Engineer: The target is a NifU family protein from Streptomyces. The site is a mostly helical surface with neighboring loops and strands, and the binder is a 77-residue minibinder.

Target: MSATTTARPVTAEETGRRIEEVLDRLTALGNPAAVTAAEELVRSLMDFYGSGLARTLHLLSTTPGEPLPRLLGDELVASLLVLHDLHPEDRDTRIRRALDSVREHDLDVVGFDEDSGTLTLRAATSGGCGCGSGTGAREAAQAALLCFAPEVTAVEVEQAPTLLQIGPASTGAR

Starting binder: SREVTLTLILISKRAIRGIEAANGDKEKAYKIMSEAMKEMKKVIKDNADKMTDDEKKDMKFLFLVLFFSLQGAVKKQ

The two are predicted to dock like this:
């Protein structure tokens, strides 16, 4: 049990906002040297915590019980691993993990544009789609992808082909 | 580098103002965030040849921090 069991866990989003607010205050001072010092401070902290995290992963890899797969699939842990460039899986595997974490939306990958960072997904036509709007599926996928695969900077969700052809007899055969 | 860092922060500040001004229009807020992140990615890419390996790590970290910050702002809409 941690010493802070009554406190709400810190999220990556909350941490990002706090850090951005500090950076904004530093830039408002109008002192370029202060920004440079802050960059060096952050790098030093990242190096230390990243070394600790890398050592932890190494020690876990030699621990019976196969704990590593559970860590790689956890959103908070994955976001830390990605932040420190320690997540061992390639981008496409990390994208799949993100989509698996929001499986109720039943999203298929259509493609990824590396230049824009846009991931195009397609929602299946299942009845489960009604539990969330199309906006809900994009929001859920986007949040998960930021944790697992921040190379993805935009998510587009196509609807299944709506269409002229609902049955096997097709109007496109015209 | 300091110049790339200040540029990314400026892009983020502009984006946060735009997201807040969207005043509940989630589609508009999302588009502002996505365009800001694409712009940041381009700035880092365009300056990659001028950066050391340490500076590239710094920019990757800053990019992620700002992305999380903007995502949080969009969720508040």

Analyst: Every structure and outcome here is computed, with no binding measurements behind it.

Engineer: The first step is V65K/F67M, in binder helix 3. Val65 rests on target Gly16 and Ile19, and Phe67 on target Leu146 and Thr153. If built, would it beat the start?

Analyst: Probably not; it is predicted to fall far short. No reliable complex emerges, perhaps because lysine brings charge into a snug, nonpolar spot.

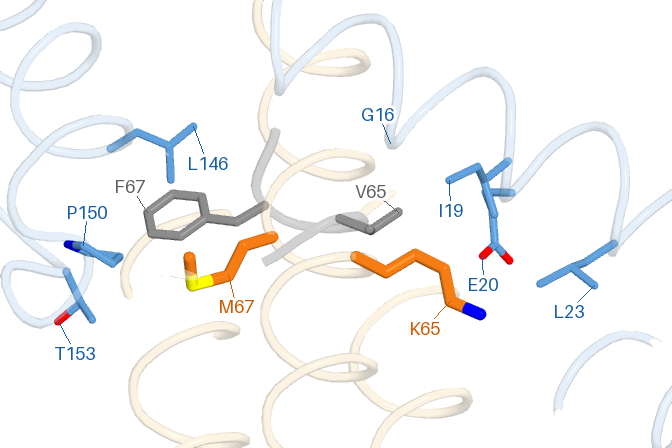
V65K/F67M near target Gly16, Ile19, Leu146 and Thr153, with old side chains gray, new ones orange and target residues blue. These views use one predicted model apiece and draw its polar contacts as dashes; a bond that most other predictions lack is treated as absent in the text.

Engineer: In that helix, Phe61 touches target Val42, Met46 and Leu83, while Phe68's partners include target Ala12, Ser79 and Leu146. Is F61W/F68Y an improvement?

Analyst: Yes, a large predicted one, making it the best design so far. Tryptophan also reaches target Ile19, and tyrosine hydrogen-bonds to target Ser79. Either could account for the gain.

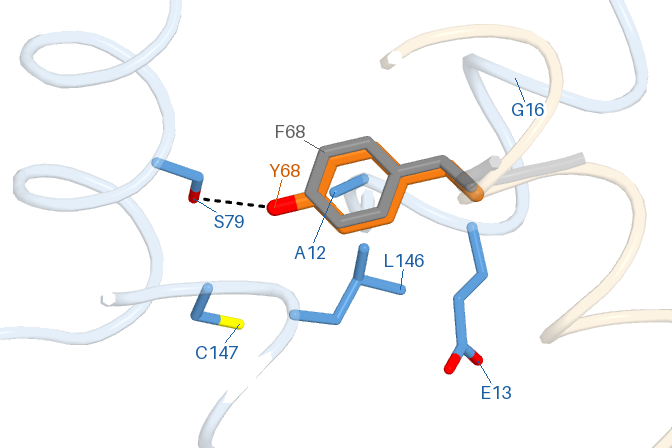
F68Y near target Ala12, Ser79 and Leu146.

Engineer: Would W61F/F67I hurt the grip? It shrinks that tryptophan and replaces the ring on target Leu146 and Thr153.

Analyst: Yes, predicted binding weakens sharply. Contacts from these positions to target Ile19 and Thr153 disappear, as does the bond to target Ser79. The smaller side chains may fill the interface less well.

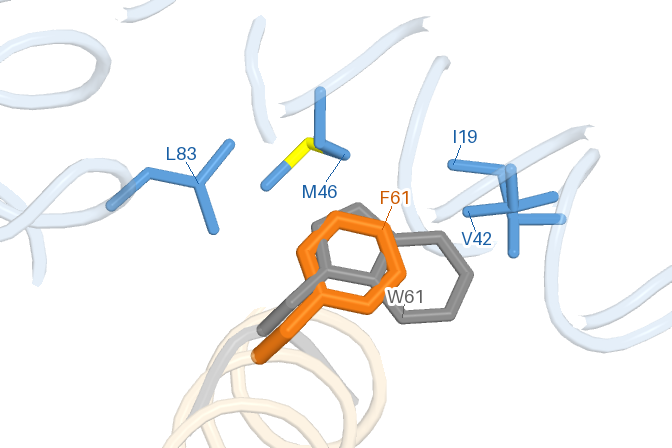
W61F near target Ile19, Val42, Met46 and Leu83.

Engineer: Binder Thr5, in helix 1, hydrogen-bonds to target Glu39, and Ser69 lies against target Gly16, Arg17 and Glu20. What affinity change is expected from T5I/S69D?

Analyst: A large decrease. Isoleucine cannot keep the hydrogen bond, and aspartate sits close to target Glu20, where like charges probably repel.

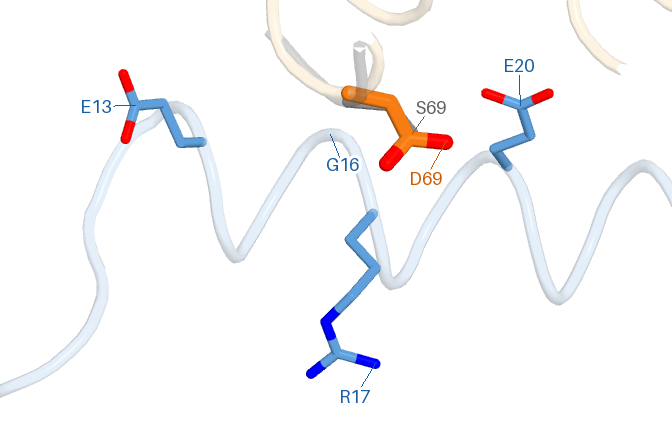
S69D near target Gly16, Arg17 and Glu20.

Engineer: S69R/Q71Y changes that serine and binder Gln71, which touches target Glu13 and Leu146. Help, hindrance or neither?

Analyst: A major hindrance, as modelled. Tyrosine adds contacts with target Glu139, Gln142 and Ala143, but arginine retains only target Glu20, and binder helix 1 loses packing. The extra bulk may unsettle the fit.

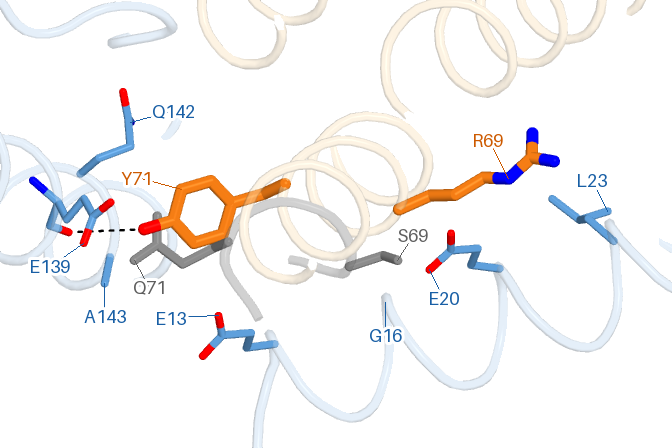
S69R/Q71Y near target Glu13, Glu20, Glu139 and Gln142.

Engineer: Binder Lys38, in helix 2, grazes target Ser116, and Leu64 sits on target Leu83 and Pro150. Would K38Q/L64A beat the best design so far?

Analyst: Most likely, by the prediction, and both mutations carry forward. Glutamine hydrogen-bonds to the target's Thr118, Thr153 and Ser116 backbone, plausibly outweighing the packing alanine gives up. The bond to target Ser79 goes too, so it seems dispensable.

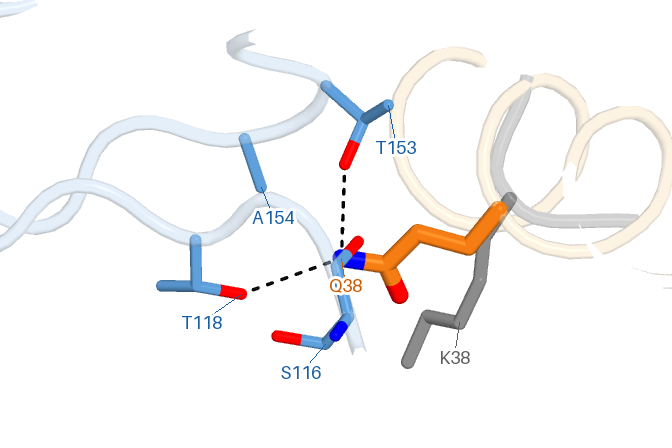
K38Q near target Ser116, Thr118 and Thr153.

Engineer: Binder Met37 leans on target Thr153, and Val65 on target Ile19. Is M37Q/V65P an improvement?

Analyst: No, it is a big predicted setback, with no dependable binding arrangement. Proline may disrupt helix 3, though losing methionine could also matter.

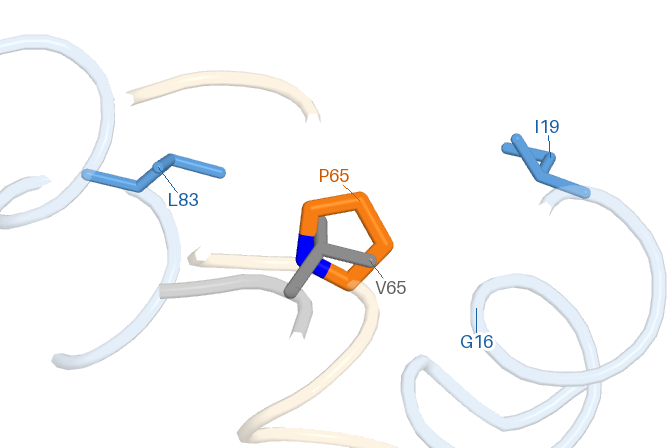
V65P near target Gly16, Ile19 and Leu83.

Engineer: Would I16V/K41E/L62F/V65F hurt? Binder Ile16 touches target Glu20, Lys41 meets target Asp115 and Ser116, Leu62 brushes target Leu23, and Val65 touches target Ile19.

Analyst: Yes, modelled binding is much weaker. Both rings find packing, but the new valine loses steady contact, and binder Gln38 loses its bond to target Thr153. Glutamate probably suits the target's acidic loop poorly.

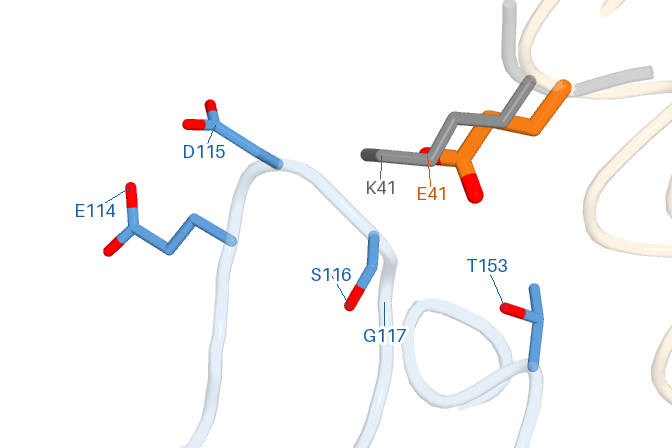
K41E near target Glu114, Asp115 and Ser116.

Engineer: In helix 2, binder Glu27 forms a salt bridge with target Arg138, and Met37 touches target Thr153. How should E27Q/M37E change affinity?

Analyst: A steep decrease is expected, and the binder finds no convincing placement. Neutralizing the bridge while putting charge at a packing position may be responsible.

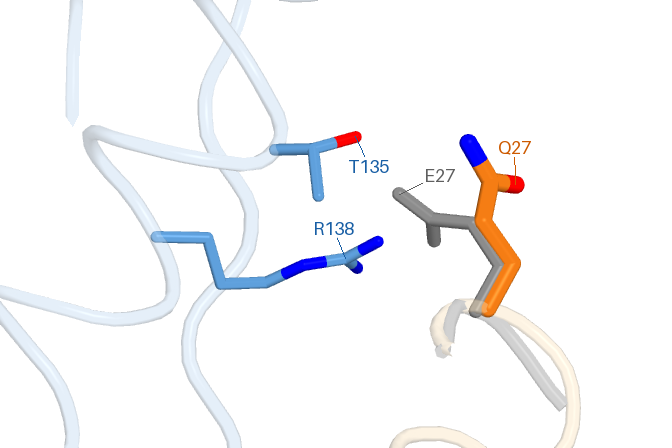
E27Q laid onto the earlier design's pose, near target Thr135 and Arg138.

Engineer: What is your verdict on S1N/E27D/F67R/K75N? Binder Ser1 skims target Glu39, while Glu27 and Lys75 pair with target Arg138 and Glu13. Binder Phe67 covers target Leu146, Pro150, Val152 and Thr153.

Analyst: A predicted hindrance. Aspartate keeps its salt bridge, but binder Asn75 trades one for a hydrogen bond, and arginine misses target Val152 and Thr153. Either loss could contribute.

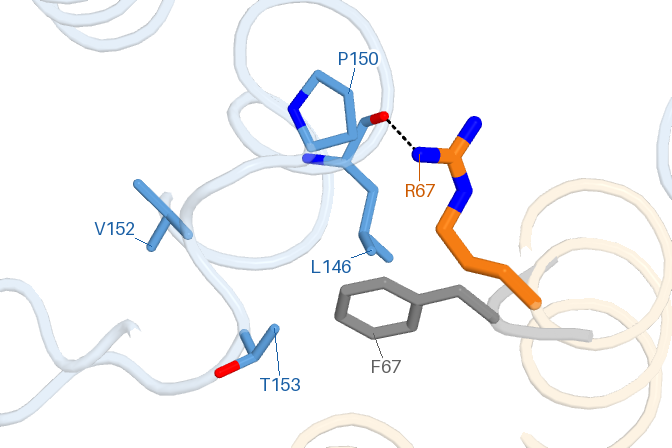
F67R near target Leu146, Pro150, Val152 and Thr153.

Engineer: Would M33K/W61F/Y68F/Q71S outdo the best design so far? Binder Met33 touches target Gln142, Trp61 occupies the patch around target Met46, and Tyr68 and Gln71 share target Leu146.

Analyst: Probably not; it is computed to trail badly. Lysine makes no lasting contact, binder Phe61 misses target Ile19, and serine misses target Glu13. Binder Gln38 also sheds hydrogen bonds, so the losses may add up.

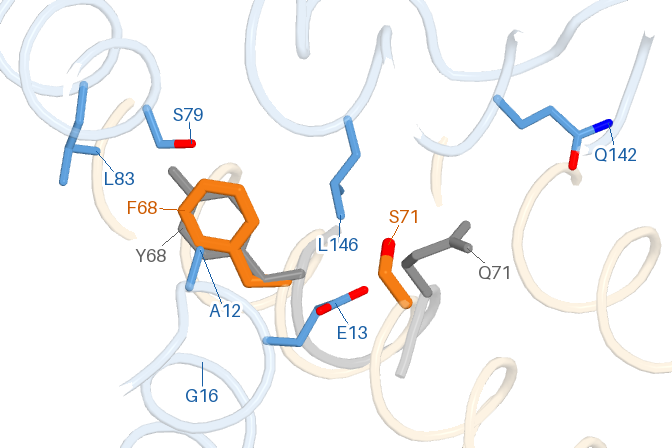
Y68F/Q71S near target Ala12, Glu13 and Leu146.

Engineer: Binder Ile9 lies on target Leu23 and Thr27, and Asp54 on target Arg43. Is I9Y/D54M an improvement?

Analyst: No, it is predicted to be on par and isn't kept. Methionine still touches target Arg43. Tyrosine hydrogen-bonds to target Asp24, but binder Lys13 loses its packing there, so gains and losses may cancel.

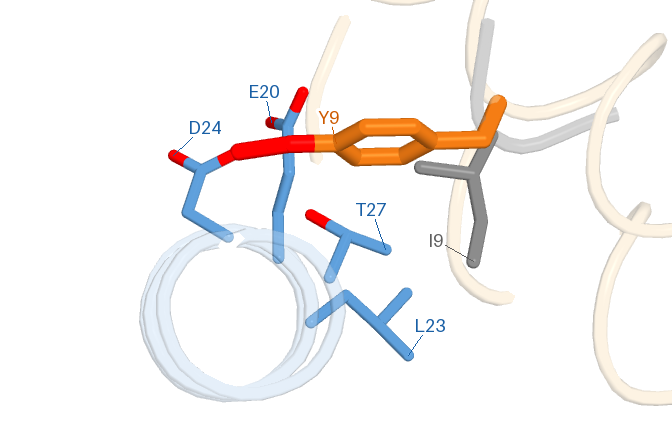
I9Y near target Glu20, Leu23, Asp24 and Thr27.

Engineer: Would I9L/W61F/A64M/L66H loosen the grip? Binder Ile9 and Trp61 sit as before, Ala64 scarcely reaches target Leu83, and Leu66 touches target Glu20.

Analyst: No, predicted binding improves, and this becomes the best design so far. Methionine covers target Leu83 and Pro150, while histidine and binder Ser12 hydrogen-bond to target Glu20. Binder Leu9 keeps isoleucine's partners. The gains plausibly outweigh phenylalanine missing target Ile19, though no mutation is isolated.

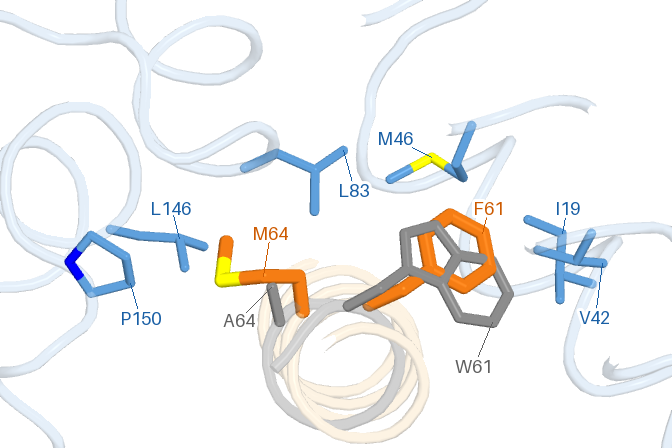
W61F/A64M near target Met46, Leu83 and Pro150.

Engineer: Binder Lys13 makes a salt bridge with target Asp24, and Met37 still meets target Thr153. What is the expected affinity change for K13R/M37E?

Analyst: A large decrease, with no trustworthy complex to inspect. Arginine preserves the charge, so suspicion falls on glutamate, which also appears in the unfavorable E27Q/M37E step.

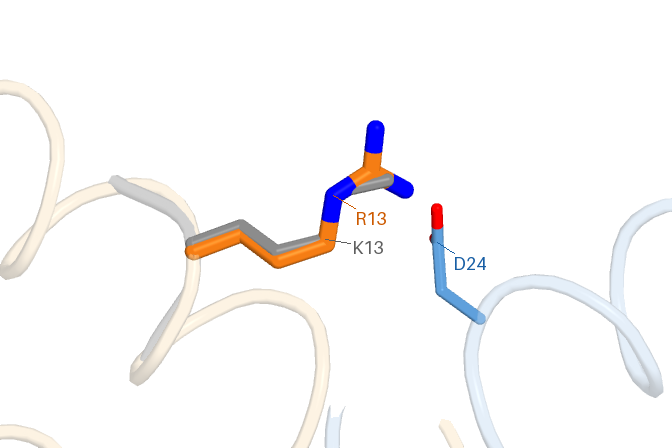
K13R laid onto the earlier design's pose, near target Asp24.

Engineer: Is K13H/E55D/M64A/Y68D a help, a hindrance or neither? Binder Lys13 has that bridge, Glu55 lacks a steady partner, Met64 covers target Leu83 and Pro150, and Tyr68 touches target Ala12 and Leu146.

Analyst: A severe predicted hindrance, and the binder's placement is uncertain. Swapping a ring for a charge among nonpolar neighbors is a likely cost, as is losing lysine's bridge.

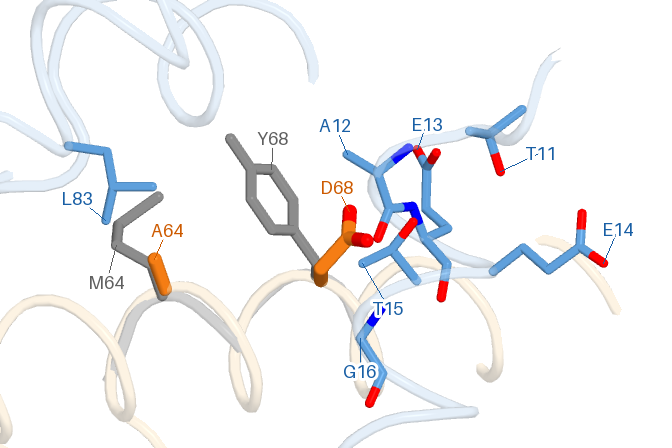
M64A/Y68D laid onto the earlier design's pose, near target Ala12, Glu13 and Leu83.

Engineer: Binder Ser1 just reaches target Glu39, and Phe61 rests on target Val42, Met46 and Leu83. Would S1Y/F61Y beat the best design so far?

Analyst: Probably not; it is expected to fall far short. Binder Tyr1 stays marginal, and Tyr61 loses target Val42. A hydroxyl may be unwelcome in that greasy patch, but the contacts hardly explain so large a drop.

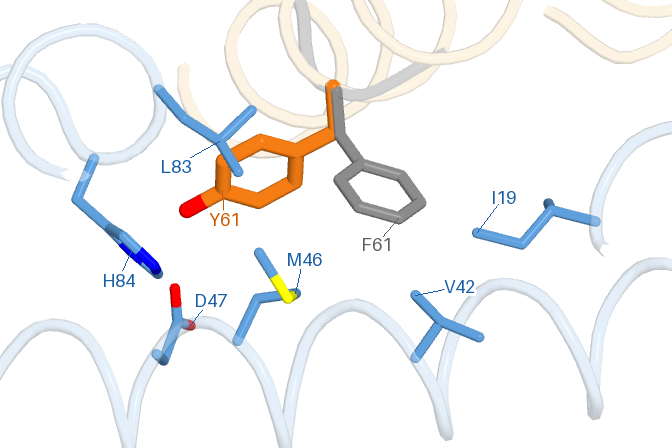
F61Y near target Val42, Met46 and Leu83.

Engineer: Which design comes out best overall?

Analyst: The one carrying I9L/K38Q/L64M/L66H/F68Y relative to the start. It is predicted to bind far better, with a confidently modelled interface.

Its sequence: SREVTLTLLLISKRAIRGIEAANGDKEKAYKIMSEAMQEMKKVIKDNADKMTDDEKKDMKFLFMVHFYSLQGAVKKQ

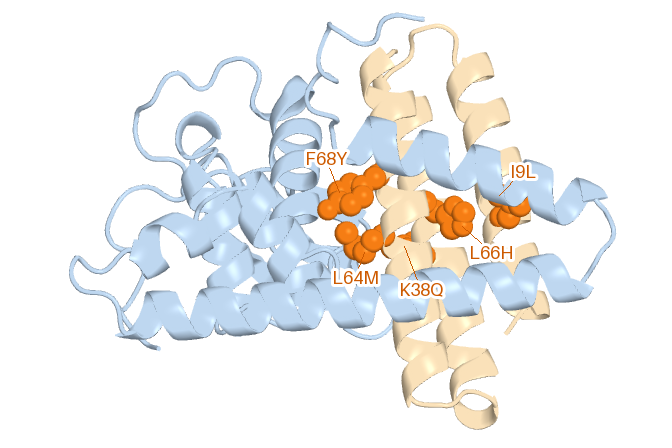
The whole final complex, target pale blue and binder pale orange, with side chains that differ from the start as orange spheres.

Engineer: So what does this target want from a binder?

Analyst: Mutations come in groups, so single-position preferences are inferences. The predictions favor a largely nonpolar face on binder helix 3: phenylalanine or tryptophan at 61, compact Val65 against target Ile19, and aromatic rings at 67 and 68 around target Leu146. Methionine fits binder position 64, though alanine appears in an improved design too.

Around that core, they favor polar partners: binder His66 and Ser69 for target Glu20, and Gln38 for target Ser116 and Thr118. They also favor keeping salt bridges from binder Lys13, Glu27 and Lys75 to target Asp24, Arg138 and Glu13, respectively, and binder Met37 against target Thr153.

They disfavor variants with acidic residues at binder positions 37, 41, 68 or 69, with lysine, proline or phenylalanine at 65, with tyrosine at 61, or without the ring at 67.